A binder for this site on a Parcubacteria group phosphoglycerate mutase faces a mixed chemical problem. It must pair with an exposed strand edge and cover aromatic side chains while accommodating the lysines, arginines and acidic residues around them.

Target sequence: MRNKYILMRHGETKYQANKSNILYPQKEQFSLPITKRAEKGIKQTAKKFKSVDLIFASDYYRTKQTANIVAKKLGKKVFFDKRLRDTNFGIFSGKPDPEHREYFSSKMQRFSKRPPGGDSWRDIKKRAVDFIKEIDKKYKDKTILIVSHADPLWLLAGYIKGLKEKQLLEKRNPKQLWLEVGQIIKP

Starting 64-residue minibinder: MLDPNDPKYAPFAAEAREALAELVEGTKITSMTGVEVAADDGNYVVLTLEPDGERTLYIEENRN

This is the structural model for those sequences.
Amino acid sequence: MRNKYILMRHGETKYQANKSNILYPQKEQFSLPITKRAEKGIKQTAKKFKSVDLIFASDYYRTKQTANIVAKKLGKKVFFDKRLRDTNFGIFSGKPDPEHREYFSSKMQRFSKRPPGGDSWRDIKKRAVDFIKEIDKKYKDKTILIVSHADPLWLLAGYIKGLKEKQLLEKRNPKQLWLEVGQIIKP
Amino acid sequence: MLDPNDPKYAPFAAEAREALAELVEGTKITSMTGVEVAADDGNYVVLTLEPDGERTLYIEENRN
Repeated sequence: MRNKYILMRHGETKYQANKSNILYPQKEQFSLPITKRAEKGIKQTAKKFKSVDLIFASDYYRTKQTANIVAKKLGKKVFFDKRLRDTNFGIFSGKPDPEHREYFSSKMQRFSKRPPGGDSWRDIKKRAVDFIKEIDKKYKDKTILIVSHADPLWLLAGYIKGLKEKQLLEKRNPKQLWLEVGQIIKP
Repeated sequence: MLDPNDPKYAPFAAEAREALAELVEGTKITSMTGVEVAADDGNYVVLTLEPDGERTLYIEENRN
């Protein structure tokens, strides 16, 4: 990679605050805000950034809000791109997470199998990696913040580190490459 | 809906157009991309670009 990447997950929404297991309803992606607590936490996290040249975000409201808080602190603009969007859960959008999880025979199957109308992990990786390859080709020696969602960021971190799917799955936890809301990593 | 042509947004719309033009220079767009610029009233001037070349300018209210 020709640039340094900082990966940041959007701030807490009501779904985390209420400990809901509901997969994000598709109709809420452009209106669902982060919580007031998340705003405060992101302002604190933003104080830790010393140098960021470019900020990219998913175009979902929760990621744009998160990115804009950081951008305001740093005097930067937010660019957004659809390729950074969260998993499309298809028919499972708006439903309890166990229904989606039980559709698959194993977590490894999520790399290749799509829920009806939705994304596999390889589908997400393809669009997210297409984005970062394009940015890495255009820019050199920049520090670039990417504000997105847990699965796209996890797959991007795996790509940057050169991990195979089995290795990446072993690192799918909050202590390694699967970010909690409002967290950052520098892969 | 807020009017993106309101003169109070004009300098921020110009900033958004310049920033997006610079971002996409020399690049074939294969996905919707865009930029948000904070206006003085706390709202955001938003400019999007689709792969077919369609551009949309609108104001997004800051709800936080």

All structures and binding outcomes here come from computer prediction, not measurement. Each round alters the binder and is compared with the reference, the best design so far.

## Round 1

Binder Glu36, on strand 1, forms a salt bridge with target Lys64, hydrogen-bonds to Asn68, packs against Phe80 and pairs backbones with Val78. What does E36V do?

Result: Computed binding goes down sharply, and no reliable pose emerges. Valine cannot supply the salt bridge or side-chain hydrogen bond, which likely anchor the strand.

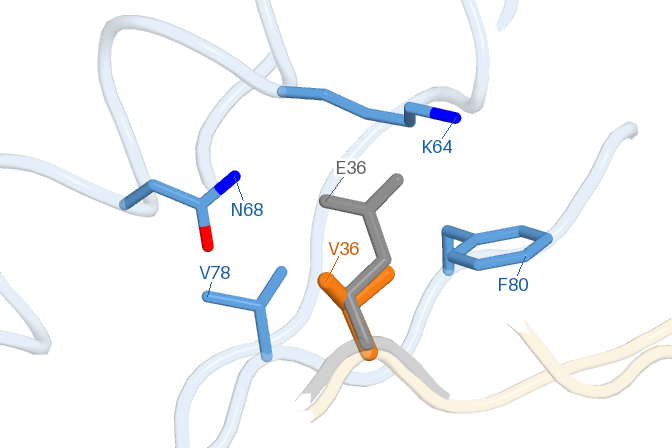
E36V overlaid on the reference pose near target Lys64, Asn68, Val78 and Phe80, with the old side chain gray, the new orange and target residues blue. Dashes in these pictures mark polar contacts in a single prediction; the text goes by what most predictions agree on, which may be fewer bonds.

## Round 2

On binder strand 1, Val35 rests against target Lys77 and Phe79. How does V35L fare?

Result: Predicted affinity falls. Leucine keeps only Phe79, and binder Thr33 loses its hydrogen bond to the target, although binder Ser31 gains one to Arg83. Valine's compact, beta-branched shape probably suits this strand better.

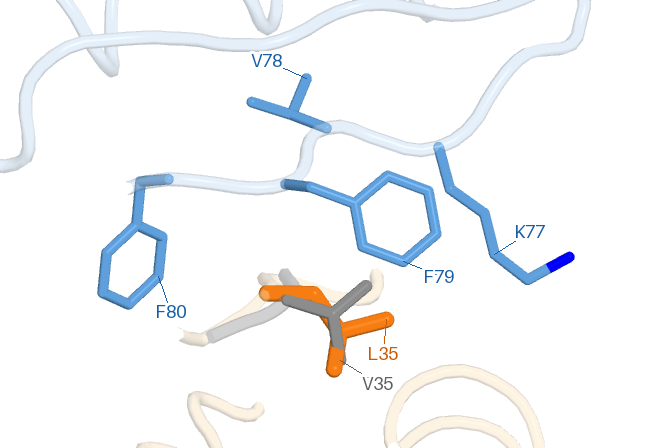
V35L beside target Lys77 and Phe79.

## Round 3

Binder Thr33, on strand 1, hydrogen-bonds to the backbone of target Phe80, while loop residue Glu61 grazes target Tyr61. What follows from T33V with E61S?

Result: The pair badly underperforms in silico, with no dependable pose. A hydroxyl and a charge are removed together, so neither replacement can be singled out.

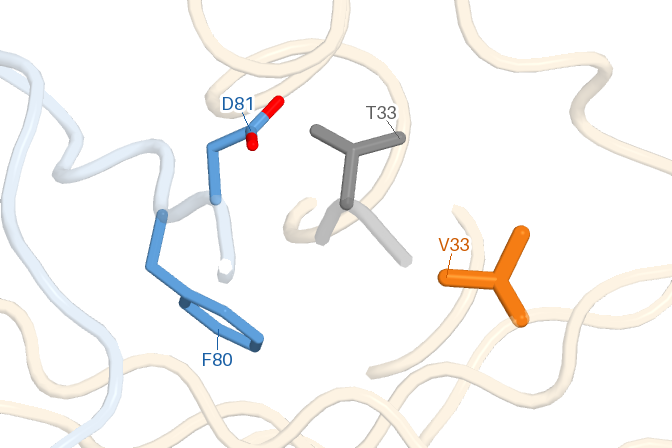
T33V overlaid on the reference pose near target Phe80 and Asp81.

## Round 4

Binder Glu22, in helix 1, hydrogen-bonds through backbone to target Lys138, and strand residue Val37 contacts target Lys77. What about E22D with V37H?

Result: Predicted affinity falls steeply, and the binder's placement becomes uncertain. Aspartate may weaken the helix, or histidine may fit poorly against the lysine.

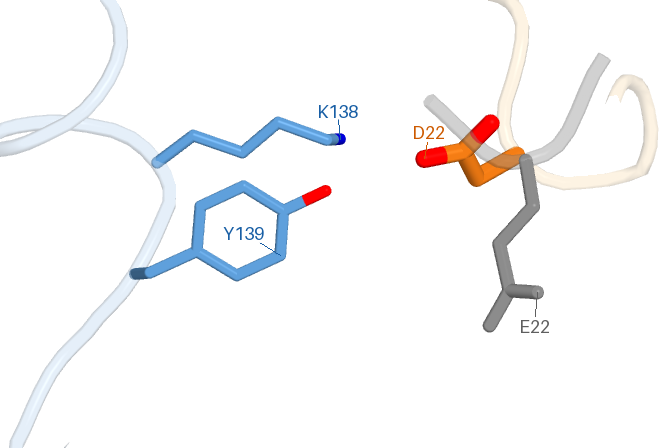
E22D overlaid on the reference pose near target Lys138 and Tyr139.

## Round 5

Binder Thr33 bonds to the target's Phe80 backbone, while Ala38, also on strand 1, has no lasting contact. How do T33I and A38Q fare?

Result: Computed binding goes up, and this becomes the reference. Ile33 trades the hydrogen bond for packing on target Asp81, Gln38 brushes target Lys72, and binder Val35 loses Lys77. Added surface contact may help, but the credit cannot be divided.

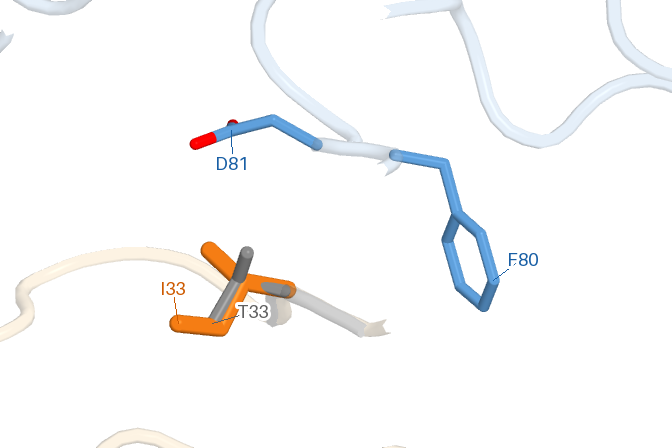
T33I beside target Phe80 and Asp81.

## Round 6

In the binder's loops, Thr30 lightly touches target Arg83 and Glu61 skims target Tyr61. What happens with T30E and E61I?

Result: The pair is predicted to destabilize the complex severely, leaving no trustworthy pose. Such faint contacts do not explain the loss.

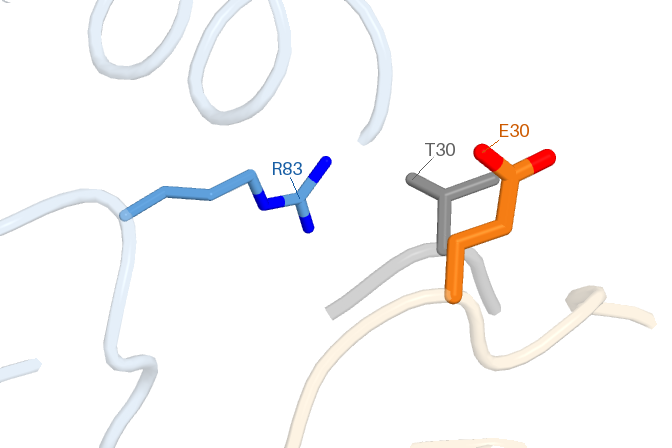
T30E overlaid on the reference pose near target Arg83.

## Round 7

Binder loop residue Ser31 hydrogen-bonds to target Asp81 and packs against Arg83, while Tyr44 on strand 2 meets target Asn68. What do S31E and Y44L do?

Result: Predicted affinity holds about level, and the reference stays. Both new residues keep their packing partners, but the Asp81 bond goes. Elsewhere, gains at target Lys77 may offset losses at Tyr61.

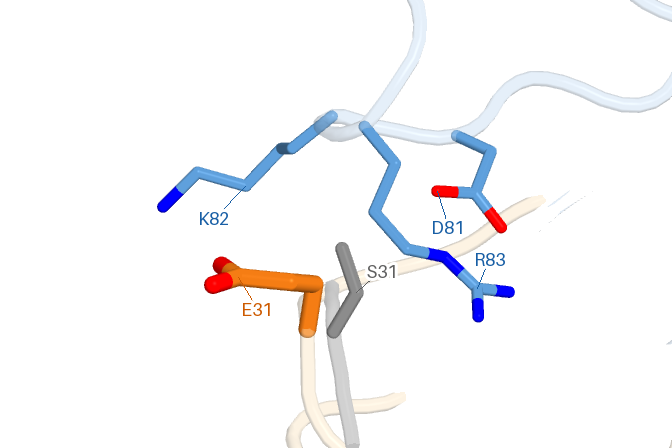
S31E beside target Asp81, Lys82 and Arg83.

## Round 8

Leu20, in binder helix 1, only brushes target Phe79. How does L20M compare?

Result: Computed binding is essentially unchanged, so it is not adopted. Methionine makes no lasting target contact, and binder Leu23 loses target Tyr139. Another flexible hydrophobic side chain seems tolerable here.

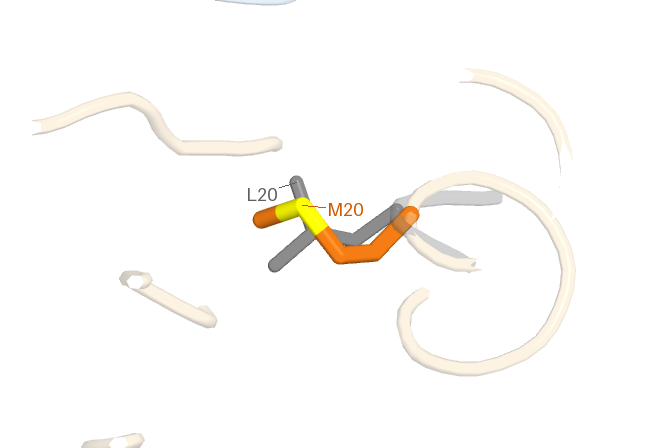
L20M, with no target residue close enough to draw.

## Round 9

Binder Ser31 bonds to target Asp81 and lies against Arg83. What does S31K do?

Result: It underperforms heavily in silico, without a credible pose. Glutamate was tolerated in round 7, so a positive charge beside Arg83 is a likelier cause than the lost serine bond.

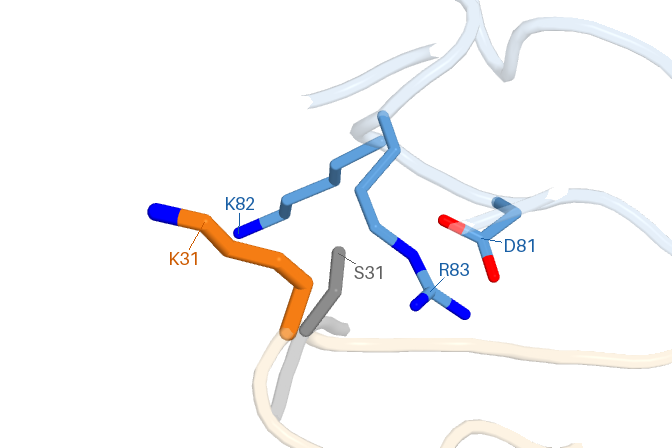
S31K beside target Asp81, Lys82 and Arg83.

## Round 10

Thr48, on binder strand 2, lies against target Phe80. What is the effect of T48V?

Result: Predicted affinity rises, making this the reference. Val48 keeps the Phe80 contact, and binder Val35 regains Lys77, though binder Arg63 loses a backbone hydrogen bond to Tyr61. Exchanging hydroxyl for methyl preserves the shape and probably suits the nonpolar ring.

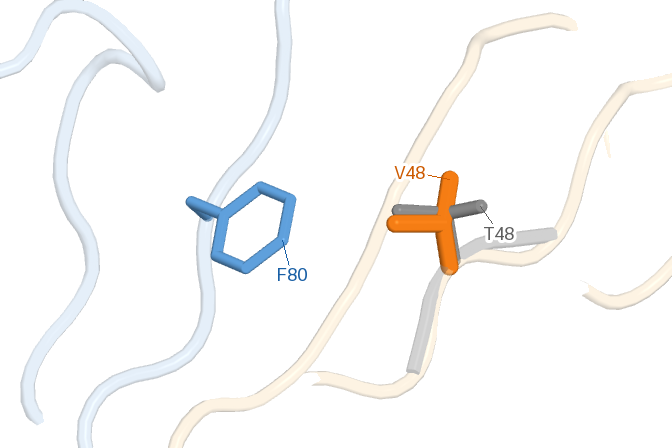
T48V beside target Phe80.

## Round 11

Binder Val35 contacts target Lys77 and Phe79, and Glu60 on strand 3 forms a salt bridge with target Lys64. What about V35F with E60K?

Result: Computed binding goes far down, and no pose is convincing. Phenylalanine may crowd the strand, while the new lysine may repel Lys64.

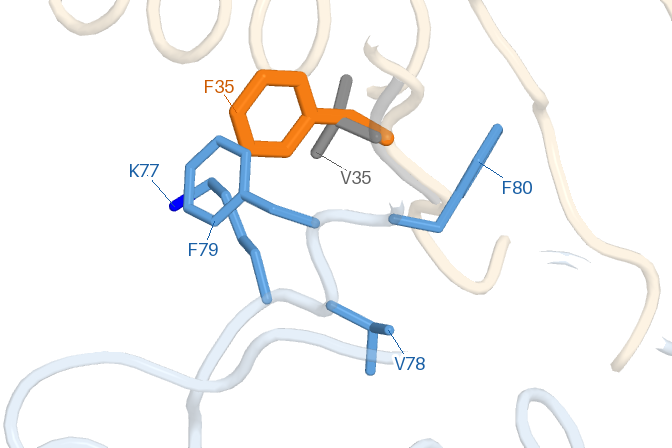
V35F overlaid on the reference pose near target Lys77 and Phe79.

## Round 12

Binder Glu36 and Glu60 share target Lys64, with Glu36 also engaging Asn68, Val78 and Phe80. How do E36S and E60P fare?

Result: Together they are predicted to destabilize the complex greatly. Ser36 retains only the Val78 backbone pairing, Pro60 makes no lasting contact, and binder Thr27 loses target Glu134. Leaving Lys64 unpaired is probably costly, and proline may also distort strand 3.

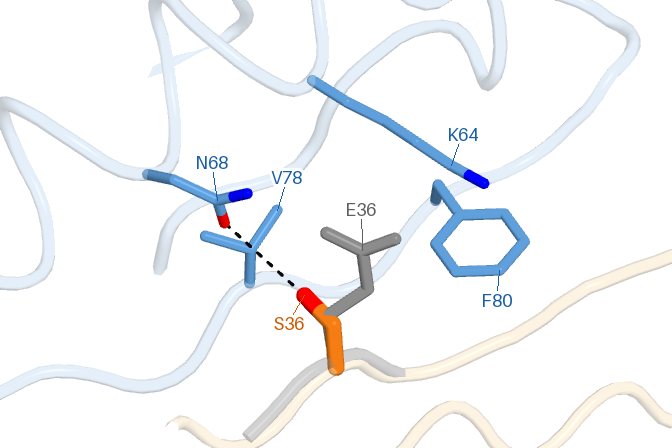
E36S beside target Lys64, Asn68, Val78 and Phe80.

## Round 13

Binder Leu20 sits in helix 1, just within reach of target Phe79. What happens with L20H?

Result: Predicted affinity falls sharply. Histidine has no stable target contact, binder Ser31 loses Asp81 and Arg83, and binder Met32 loses Asp59. Since methionine was tolerated, a polar ring may disturb the binder's own packing and shift that loop.

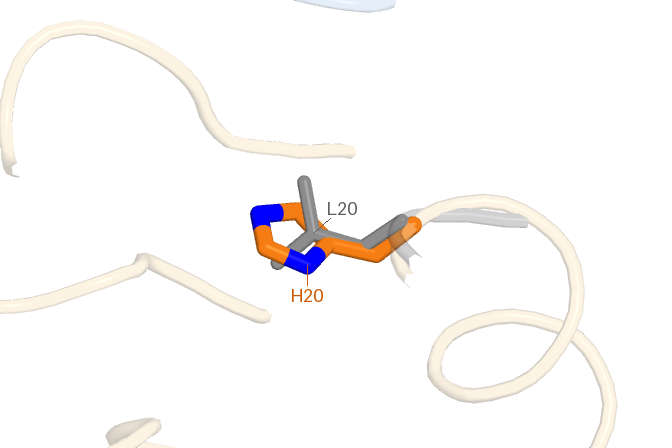
L20H, with no target residue near enough to show.

## Round 14

Binder Leu23, in helix 1, nestles against target Phe56, Phe79 and Tyr139 and hydrogen-bonds through backbone to Lys138. Leu47 on binder strand 2 grazes Phe80. What do L23Y and L47P do?

Result: In silico, the variant underperforms by a wide margin and has no reliable pose. Tyrosine may overfill the pocket, or proline may break the sheet.

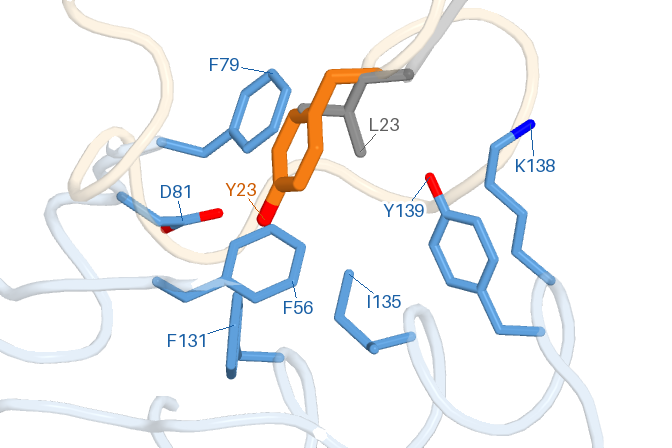
L23Y overlaid on the reference pose near target Phe56, Phe79 and Tyr139.

## Round 15

Binder Leu23 occupies that aromatic pocket, and loop residue Arg63 skims target Tyr61. What follows from L23F with R63Y?

Result: Computed binding goes down steeply. Phe23 keeps leucine's contacts and adds target Ile135, but Tyr63 finds no steady partner. Binder Glu22 loses its Lys138 bond, Ser31 loses its Asp81 bond, and Ile33 leaves Asp81. The larger ring may displace its neighbors, though R63Y could contribute.

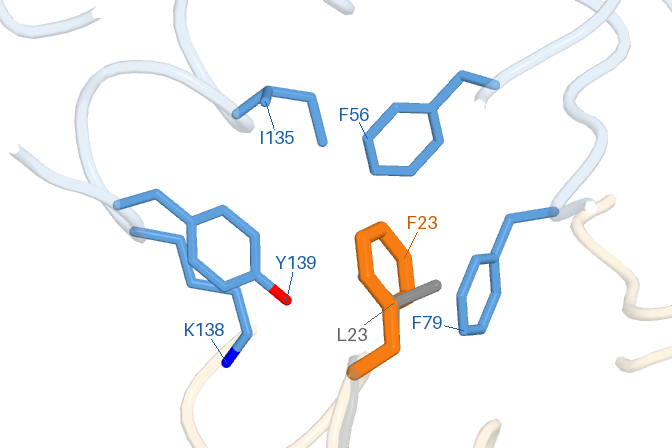
L23F beside target Phe56, Phe79, Ile135 and Tyr139.

## Round 16

Binder Thr30 now lightly touches target Arg83, Asp130 and Glu134, while binder Glu61 has no lasting contact. How do T30E and E61V compare?

Result: Predicted affinity falls a long way, with no dependable pose. The nearby target acids might repel Glu30, but the poor outcomes of rounds 3 and 6 also involved losing Glu61, so the cause remains open.

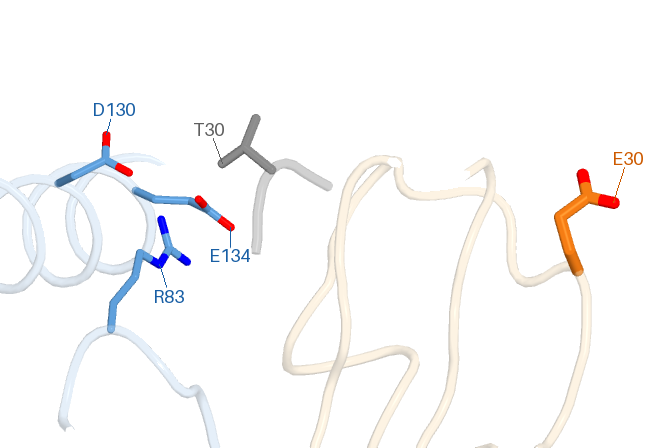
T30E overlaid on the reference pose near target Arg83, Asp130 and Glu134.

## Round 17

Binder loop residue Ile29 has no steady partner on the target, and Val37 on strand 1 contacts target Lys77. What about I29V with V37I?

Result: The pair outperforms the reference in silico and replaces it. Ile37 keeps Lys77, Val29 still has no lasting contact, and binder Thr27 loses Glu134. Isoleucine may cover the lysine's hydrocarbon stem better, but neither replacement is tested alone.

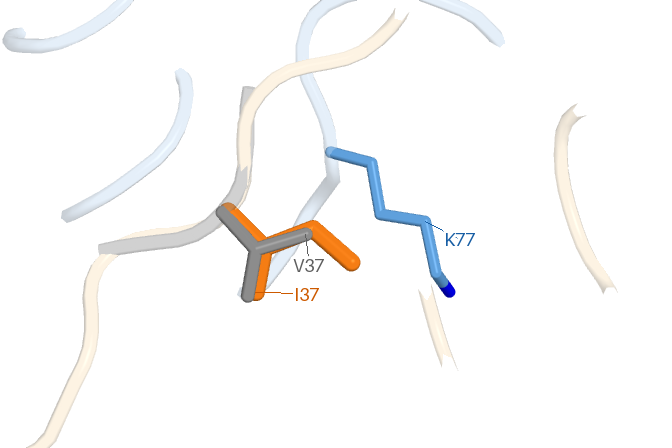
V37I beside target Lys77.

## Round 18

Binder Glu15, in helix 1, forms a salt bridge with target Lys77, and Gln38 brushes target Lys72. What do E15R and Q38R do?

Result: They are predicted to destabilize the complex strongly, and the pose becomes uncertain. Each puts a positive charge near a lysine, making repulsion plausible.

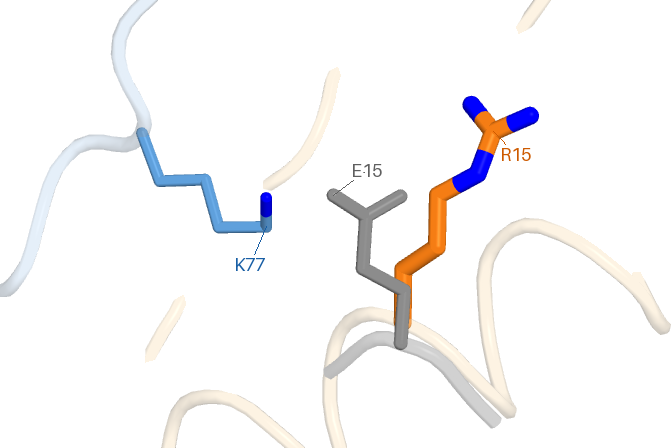
E15R overlaid on the reference pose near target Lys77.

## What the target wants

The best design comes from round 17 and carries I29V, T33I, V37I, A38Q and T48V. It far outperforms the start in silico, with a confidently predicted interface.

Final sequence: MLDPNDPKYAPFAAEAREALAELVEGTKVTSMIGVEIQADDGNYVVLVLEPDGERTLYIEENRN

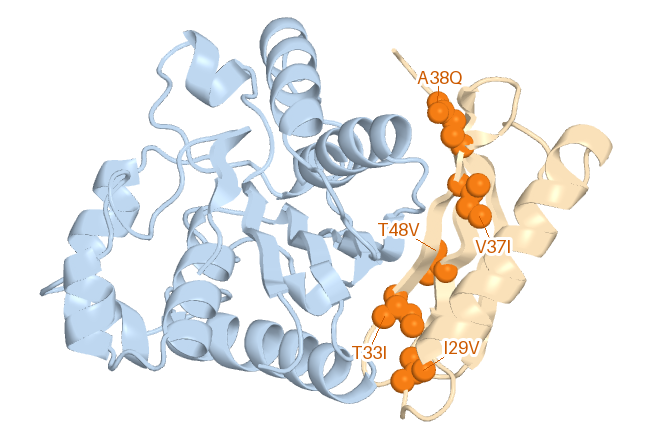
The final complex, with the target pale blue, the binder pale orange and side chains that differ from the start as orange spheres.

The predictions favor a binder strand and adjoining loop whose Met32, Gly34 and Glu36 pair backbones with target Lys82, Phe80 and Val78. Beta-branched hydrophobic residues suit binder positions 33, 35 and 37, as valine suits 48 against target Phe80. Leucine at 23 fits the aromatic pocket, with a hydrophobic residue at 20 apparently supporting the fold.

Around this core, the predictions favor glutamate at binder position 36, and probably at 60 and 15, to meet target Lys64 and Lys77. They disfavor lysine at 31, histidine at 20 and leucine at 35. On evidence from paired replacements only, they also discourage positive charges facing target lysines, aromatic rings at 23 or 35, prolines in strands and removal of binder Glu61.